A leucine, set on a helix close to two glutamates, was the landmark of this site on the target, the ribonuclease P protein component. Beside the helix ran a β-strand that ended in a loop carrying an aspartate, so greasy side chains, acidic groups and open backbone all lay near one another. The binder was a nanobody (VHH). Every structure here was computed, and every effect rests on a model's assessment of the predicted interface, with nothing measured.

The target sequence was: MRRSLRLQGKKNFSRVYKEGSVVRSDYVVVYFLPASEQRVAVVVSKRFGNAVRRNRIRRLLLEAWQENHDHLPSGYYIILPRSSLLSVEENVWRSKVKELFHEWQWASGKNSPHCSAVL

The starting nanobody was: EVQLVESGGGLVQPGGSLRLSCAASGFTVSDYAIAWFRQAPGKEREGVSGIKISDNIEYYADSVKGRFTISSDNAKNTVYLQMNSLRPEDTAVYYCARGGERGRFYFSEEGMAYWGKGTLVTVSS

A model of the two together, with the target as the first chain:
């Protein structure tokens, strides 16, 4: 993941949590706040295992997002795995998360900031 | 014929709760994106919440997250919007809408192919 795409700063995280919309799916929750930049962060709590496991989950979630980022709306994304992710094989949740971002549609034209396509 | 019929609107005090229903006919709700929109007097219609049942995906706008919950009853072909901790700013006509393509979700108004007639929710003391 290129560093230029990483969401940074406690203030930015707080803004996204407070002001962003939310998508809940089987294996992740995604907060999204429209902005002119496109930035991403993955937050993996200690319940998901040791540092090696958490870093692997973080890397794979970032990869799923990055494969689709050219078609995603501009703004700040925070991706959080759900506990259900631990109950399935890695390939299963990876495939589903990639599908989520692939189906995420662009907003265009007459749409207001509130009409960003988030499923 | 595709139809969406909203119900459950009414007058409620601030802090109260309502559950809206969207009864669908002419299609299976689990096959399409279903979303709730609302329009307050003098304002543009805005997205509130959406669901893609087959993928277990739920969407919530920032103004309603943590207060509203979208759900479904597939046997009744019905989608619900549970609205808690209601505020005067939630006063609006609420519309149920279906996306145009099977398996895809659109949040934008332009992505919706079918609309209900709406149900009025008034939140005032």
């Amino acid at each position: 993941m290129r560093r230029s795409l990483r969401l940074q700063g406690k203030k930015n995280f707080s803004r996204v949590y407070k002001e962003g919309s939310v998508v809940r799916s089987d294996y992740v929750v995604v907060y999204f706040l429209p902005a002119s930049e496109q930035r991403v962060a993955v937050v993996v709590s200690k319940r998901f295992g040791n540092a090696v496991r958490r870093n692997r989950i973080r890397r794979l979630l970032l990869e799923a997002w990055q494969e689709n980022h050219d078609h995603l709306p501009s703004g700040y994304y925070i991706i959080l795995p759900r506990s259900s992710l631990l109950s399935v094989e890695e390939n299963v949740w990876r495939s589903k998360v990639k599908e989520l971002f692939h189906e995420w549609q662009w907003a265009s034209g007459k749409n207001s900031p509130h009409c960003s396509a988030v499923l | 014929e595709v139809q969406l019929v909203e119900s459950g609107g009414g007058l409620v005090q601030p802090g109260g709760s309502l559950r809206l229903s969207c009864a669908a006919s002419g299609f299976t709700v689990s096959d399409y994106a279903i979303a709730w929109f609302r329009q307050a007097p003098g304002k543009e219609r805005e997205g509130v919440s959406g669901i893609k049942i087959s993928d277990n995906i739920e969407y919530y706008a920032d103004s309603v997250k943590g207060r509203f919950t979208i759900s479904s009853d597939n046997a009744k072909n019905t989608v619900y919007l549970q609205m808690n901790s209601l505020r005067p700013e939630d006063t609006a006509v609420y519309y149920c809408a279906r996306g145009g393509e099977r398996g895809r979700f659109y949040f934008s108004e332009e992505g919706m192919a079918y609309w209900g007639k709406g149900t009025l929710v008034t939140v005032s003391s």

Residues are numbered sequentially along each chain, without any antibody numbering scheme. In the starting model, the binder's CDR2 and the framework after it lay along the target's strand, pairing backbone to backbone with target V22 and R24. Binder D62 and K65 met the stretch from target Y17 to V22, while CDR3 reached target Q105. Each candidate carried one replacement and was compared with the parent sequence, meaning the best design up to that point.

The first candidate carried E58→L in CDR2, which was predicted to disfavor complex formation strongly. In the parent sequence, binder E58 made a backbone hydrogen bond with the backbone of target R24, but with leucine there the binder could not be placed reliably. Leucine has the same backbone groups, so that bond alone did not explain the result. One possibility was that an acidic side chain suited the neighborhood of a positive arginine better than a branched hydrocarbon did. The parent sequence kept E58.

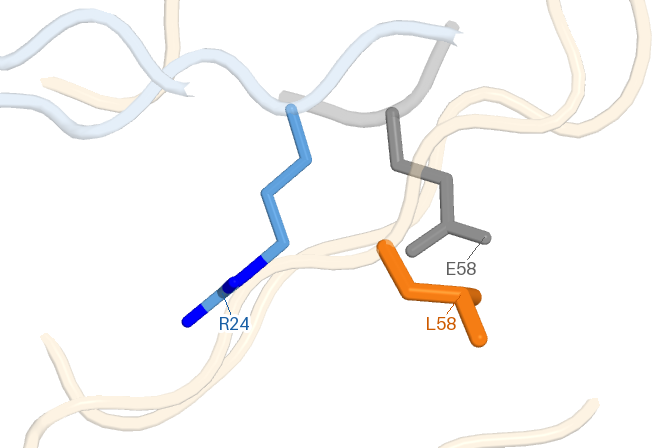
E58→L is shown beside target R24, with the old side chain in gray, the new one in orange and the target in blue. These views use one predicted model apiece and draw its polar contacts as dashes; a bond that most other predictions lack is treated as absent in the text.

With Y106→F in CDR3, predicted affinity for the target increased relative to the parent sequence. The binder's tyrosine had rested against target Q105, whereas the phenylalanine lay against target A107 in a shifted pose. This replacement removes only a hydroxyl group, leaving a ring that is easier to bury against something nonpolar, such as an alanine methyl. That may have been the benefit, although the movement of the binder could also have contributed. This candidate became the parent sequence.

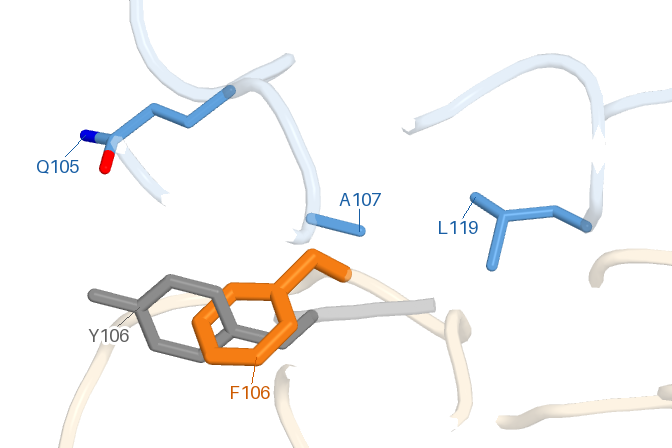
Y106→F is shown with target Q105, A107 and L119.

Once I57→N was introduced in CDR2, the binder was expected to hold the target far more loosely. Binder I57 had pressed against target L100, the leucine on the helix, and the asparagine variant had no dependable bound arrangement. An amide needs hydrogen-bond partners to make up for the water it loses on burial, and a leucine side chain offers none. The loss of a hydrophobic match was therefore a plausible cause, and I57 stayed.

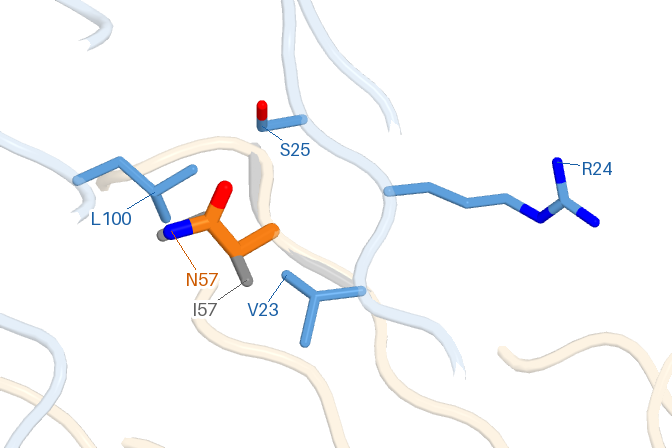
I57→N is shown with the variant laid onto the earlier design's pose, near target V23, R24, S25 and L100.

D31→T, in CDR1, likely left complex formation unaffected, according to the prediction. Neither the aspartate nor the threonine made a lasting contact with the target. The pose did move, and binder F105 lost its packing against target L100 and E103 at no evident net cost. Even a residue outside the interface could thus alter the modelled contacts without altering the outcome. The replacement was not carried forward.

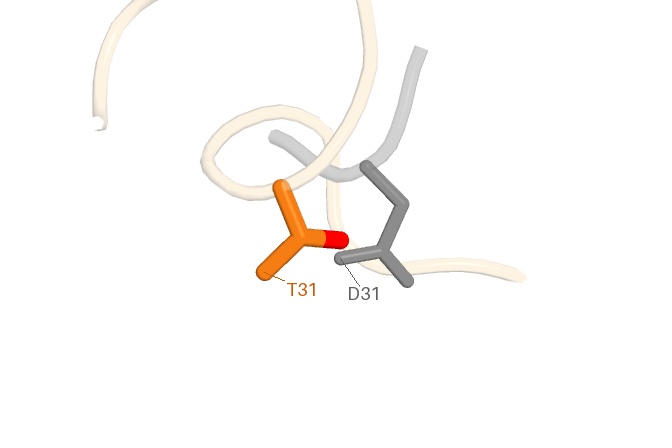
D31→T is shown with no target residue close enough to be drawn.

Following E58→Y in CDR2, computed affinity stayed at about the level of the parent sequence. Although the pose shifted, the tyrosine preserved the backbone hydrogen bond with target R24 and also packed against that residue. A negative charge was evidently not required at binder position 58. Aromatic rings often lie favorably against arginine, so tyrosine and glutamate may each have complemented R24 in a way that leucine could not. With no clear gain, the parent sequence retained E58.

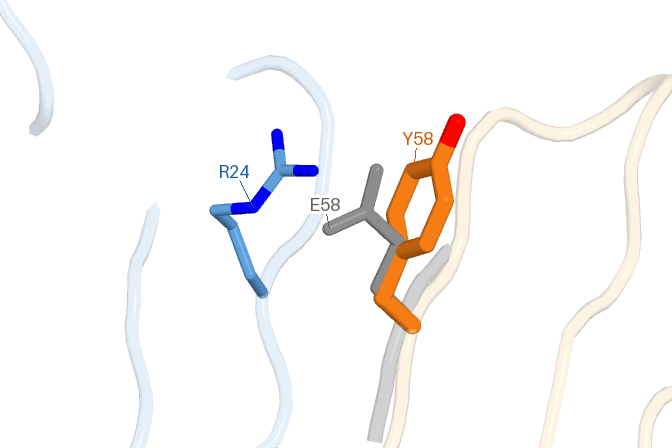
E58→Y is shown beside target R24.

With R104→I in CDR3, the binder was predicted to bind more loosely. Binder R104 had only grazed target W106, and the isoleucine, in an altered pose, made similarly faint contact with target E103 and A107. Such marginal contacts did not account for the decline. Removing a positive charge near an acidic helix might have mattered, as might a change in the shape of the loop. The arginine was kept.

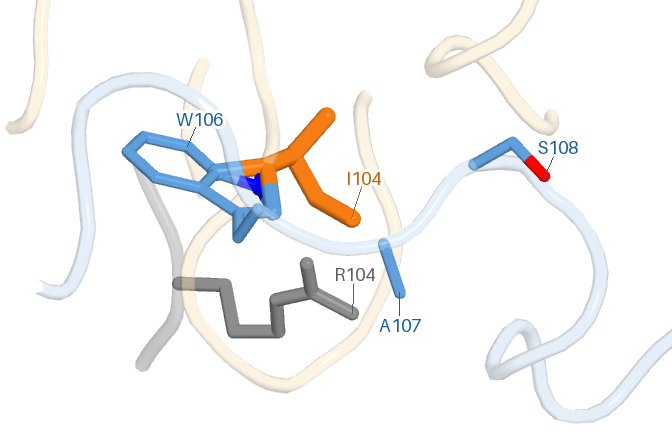
R104→I is shown with the old binder laid onto the new pose, near target W106, A107 and S108.

Y59→Q, in CDR2, was modelled as strongly disfavoring complex formation. Binder Y59 had lain against target S21 on the strand and L119 at the very end of the chain, and with glutamine the model found no convincing placement for the binder. Position 59 sat between binder E58 and Y60, both of which paired with the target's backbone. A broad, rigid ring probably supported that pairing better than a flexible polar side chain could. The candidate was set aside.

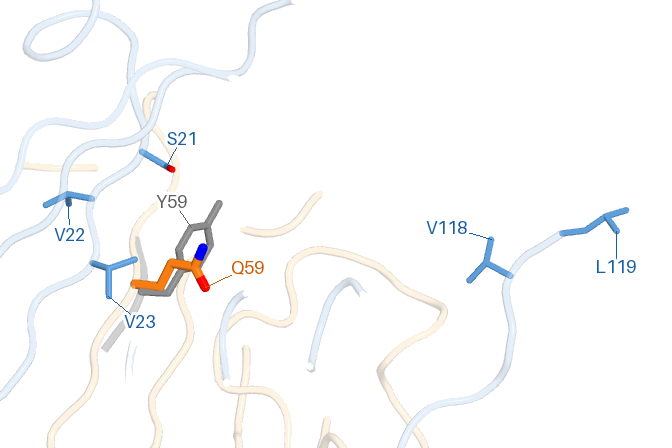
Y59→Q is shown with target S21, V22, V23, V118 and L119.

After I57→V in CDR2, predicted affinity decreased relative to the parent sequence. The valine still touched target L100, though the binder settled differently. Valine keeps the branched, nonpolar character of isoleucine but is one carbon smaller, and it cost less than asparagine had. Taken together, these replacements suggested that position 57 needed both hydrophobicity and enough bulk to fill the space beside the target's leucine. Isoleucine again remained.

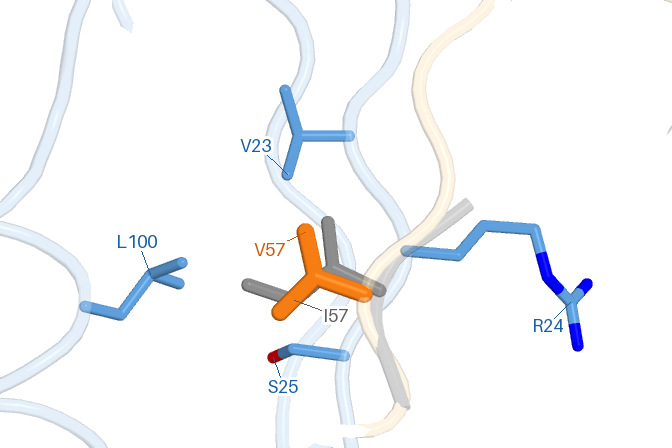
I57→V is shown with target V23, R24, S25 and L100.

Once F107→T was made in CDR3, the binder was expected to bind more tightly. The phenylalanine had leaned on target L119, while the threonine met target W106 in a changed pose. Binder F105 also gave up its packing against target L100 and E103, a loss that had accompanied the neutral D31→T and so was unlikely to explain the gain alone. The smaller residue may have let CDR3 settle more comfortably, but the contacts gave no firm reason. This candidate, carrying both F106 and T107, became the parent sequence.

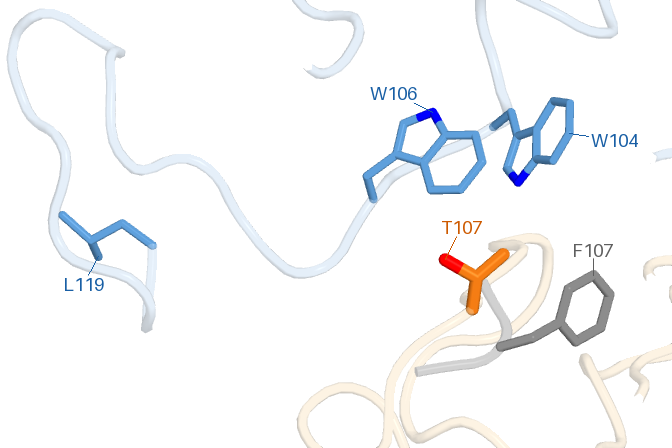
F107→T is shown with target W104, W106 and L119.

F105→W, also in CDR3, was predicted to leave complex formation essentially unaffected. In the new parent sequence, the backbone of binder F105 was hydrogen bonded to the backbone of target Q105. The tryptophan held no consistent contact with the target, and elsewhere binder K65 lost its packing against target Y31. Since these contacts disappeared with little consequence, they were probably not central to the interface. The replacement was not adopted.

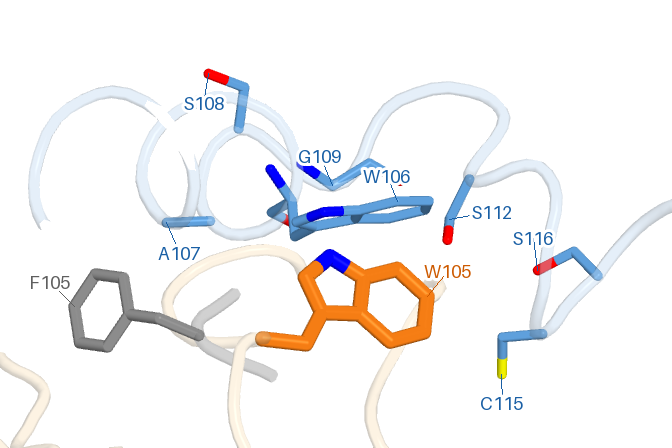
F105→W is shown with the old binder laid onto the new pose, near target W106, A107, S108, G109, S112, C115 and S116.

With E58→N in CDR2, computed affinity fell far below that of the parent sequence. Binder E58 had still been paired with the backbone of target R24, and the asparagine variant yielded no trustworthy pose. Both a polar and a nonpolar replacement had now fared badly here, so polarity alone was no guide. Asparagine and leucine offer an arginine neither an opposite charge nor an aromatic face, which could explain why they differed from glutamate and tyrosine. Asparagine is also generally a poor strand former. E58 was retained.

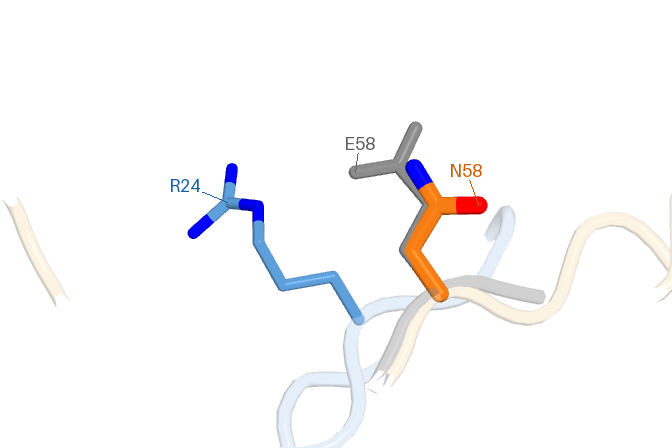
E58→N is shown with the variant laid onto the earlier design's pose, beside target R24.

When D55→N was introduced in CDR2, the binder was predicted to hold the target more tightly. Binder D55 had placed a negative charge close to target E99 and E103. Asparagine, nearly the same shape but neutral, formed a hydrogen bond with E99. In addition, binder K52 gained a salt bridge with target E103, while binder K65 lost its packing against target Y31. The likeliest reading was that the replacement relieved a repulsion and allowed favorable polar contacts with the acidic helix. N55 joined F106 and T107 in the parent sequence.

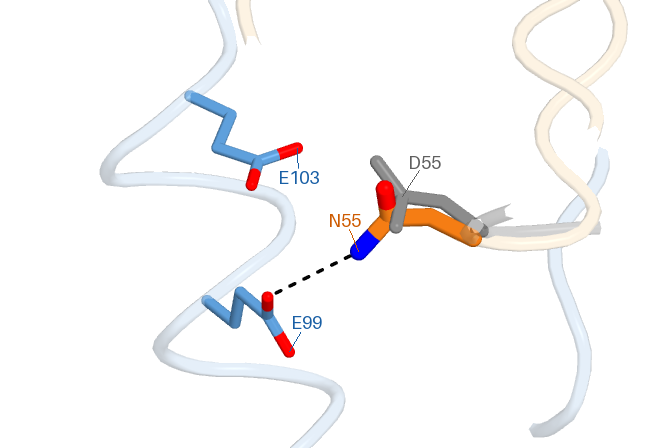
D55→N is shown with target E99 and E103.

N56→W, at the next position in CDR2, was computed to disfavor complex formation heavily. Binder N56 had both packed against target D26 and hydrogen bonded to it, and the tryptophan kept only the packing. Binder N55 picked up a hydrogen bond to target E103, but this did not rescue the candidate. A bulky, mostly nonpolar ring against a carboxylate probably displaced water without supplying the bond that the small amide had provided. The parent sequence kept N56.

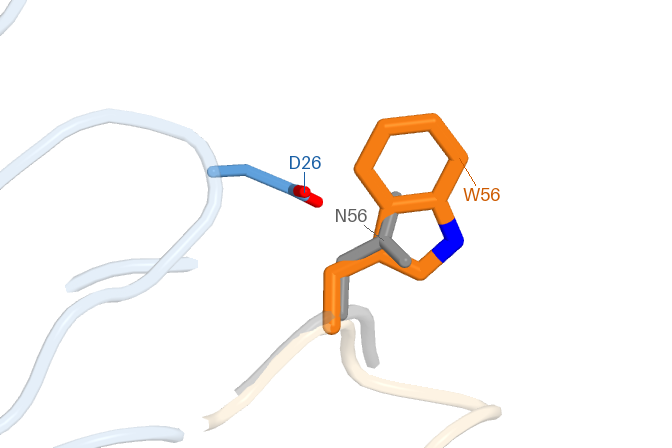
N56→W is shown beside target D26.

Following T107→I in CDR3, predicted affinity was maintained at about the level of the parent sequence. In the model of that parent, binder T107 no longer had a persistent contact with the target, whereas the isoleucine rested against target W106 as the pose moved. The added hydrophobic contact brought no clear benefit. Threonine and isoleucine are both β-branched and smaller than phenylalanine, so size or shape may have counted for more here than polarity. T107 stayed.

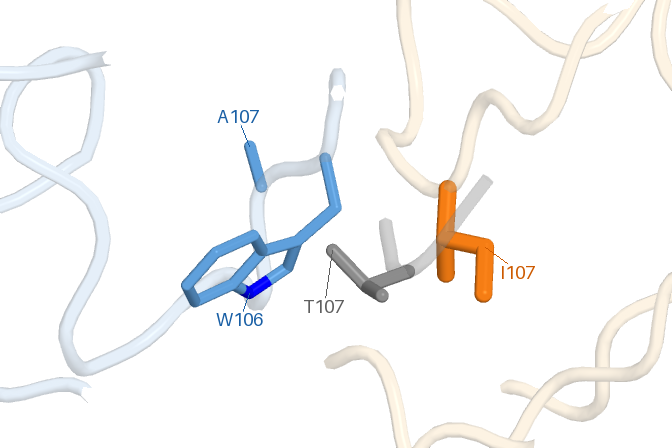
T107→I is shown with target W106 and A107.

With G111→K in CDR3, the binder was expected to bind much as before. The glycine had made no regular contact with the target, and the lysine only brushed target W106 and G109. Tolerance of a long, charged side chain in place of none suggested a position at the rim of the interface, with room toward the solvent. The replacement was not carried forward.

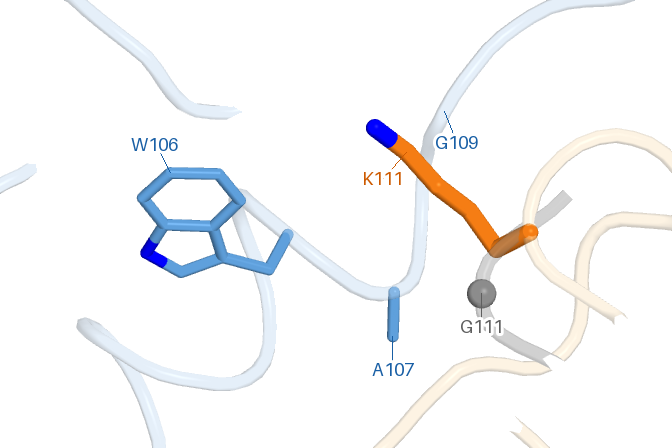
G111→K is shown with target W106, A107 and G109.

The best design overall was the one that combined Y106→F, F107→T and D55→N. Its predicted binding was far better than that of the starting nanobody, and its interface was modelled with confidence.

Its sequence was: EVQLVESGGGLVQPGGSLRLSCAASGFTVSDYAIAWFRQAPGKEREGVSGIKISNNIEYYADSVKGRFTISSDNAKNTVYLQMNSLRPEDTAVYYCARGGERGRFFTSEEGMAYWGKGTLVTVSS

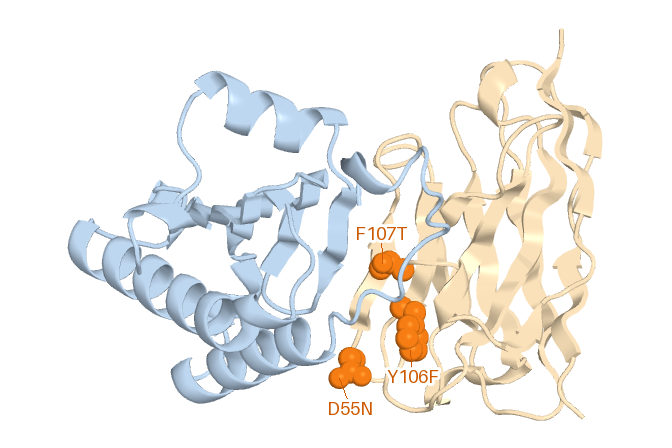
The whole final complex is shown with the target in pale blue, the binder in pale orange and the side chains that differ from the start as orange spheres.

Against this target, the predictions favored a binder that ran CDR2 and the adjoining framework along the target's strand, with binder positions 58 and 60 paired to the backbone of target R24 and V22. Position 58 did well with glutamate or tyrosine, and position 59 with its tyrosine against target S21. Binder Y60, D62 and K65 extended the interface, with D62 against target E19 and G20 and K65 bonded to the backbone of target Y17, K18 and G20. These framework residues were never varied, so their preferences remained untested.

Toward the helix and the neighboring loop, the predictions favored isoleucine at binder position 57 against target L100, a small hydrogen-bonding amide at 56 for target D26, and a neutral amide at 55 for target E99. Binder K52, also never varied, supplied a positive partner for target E103. CDR3 appeared more forgiving, and its contacts changed from model to model. There the favored choices were phenylalanine at 106 against target A107, threonine or isoleucine at 107, and arginine over isoleucine at 104. Position 105, which ended against target V23, had accepted tryptophan as well as phenylalanine.

The choices to avoid, as far as these predictions went, lay mostly in the binder's CDR2: a negative charge at 55, a bulky ring at 56, a smaller or polar side chain at 57, leucine or asparagine at 58, and glutamine in place of the aromatic ring at 59.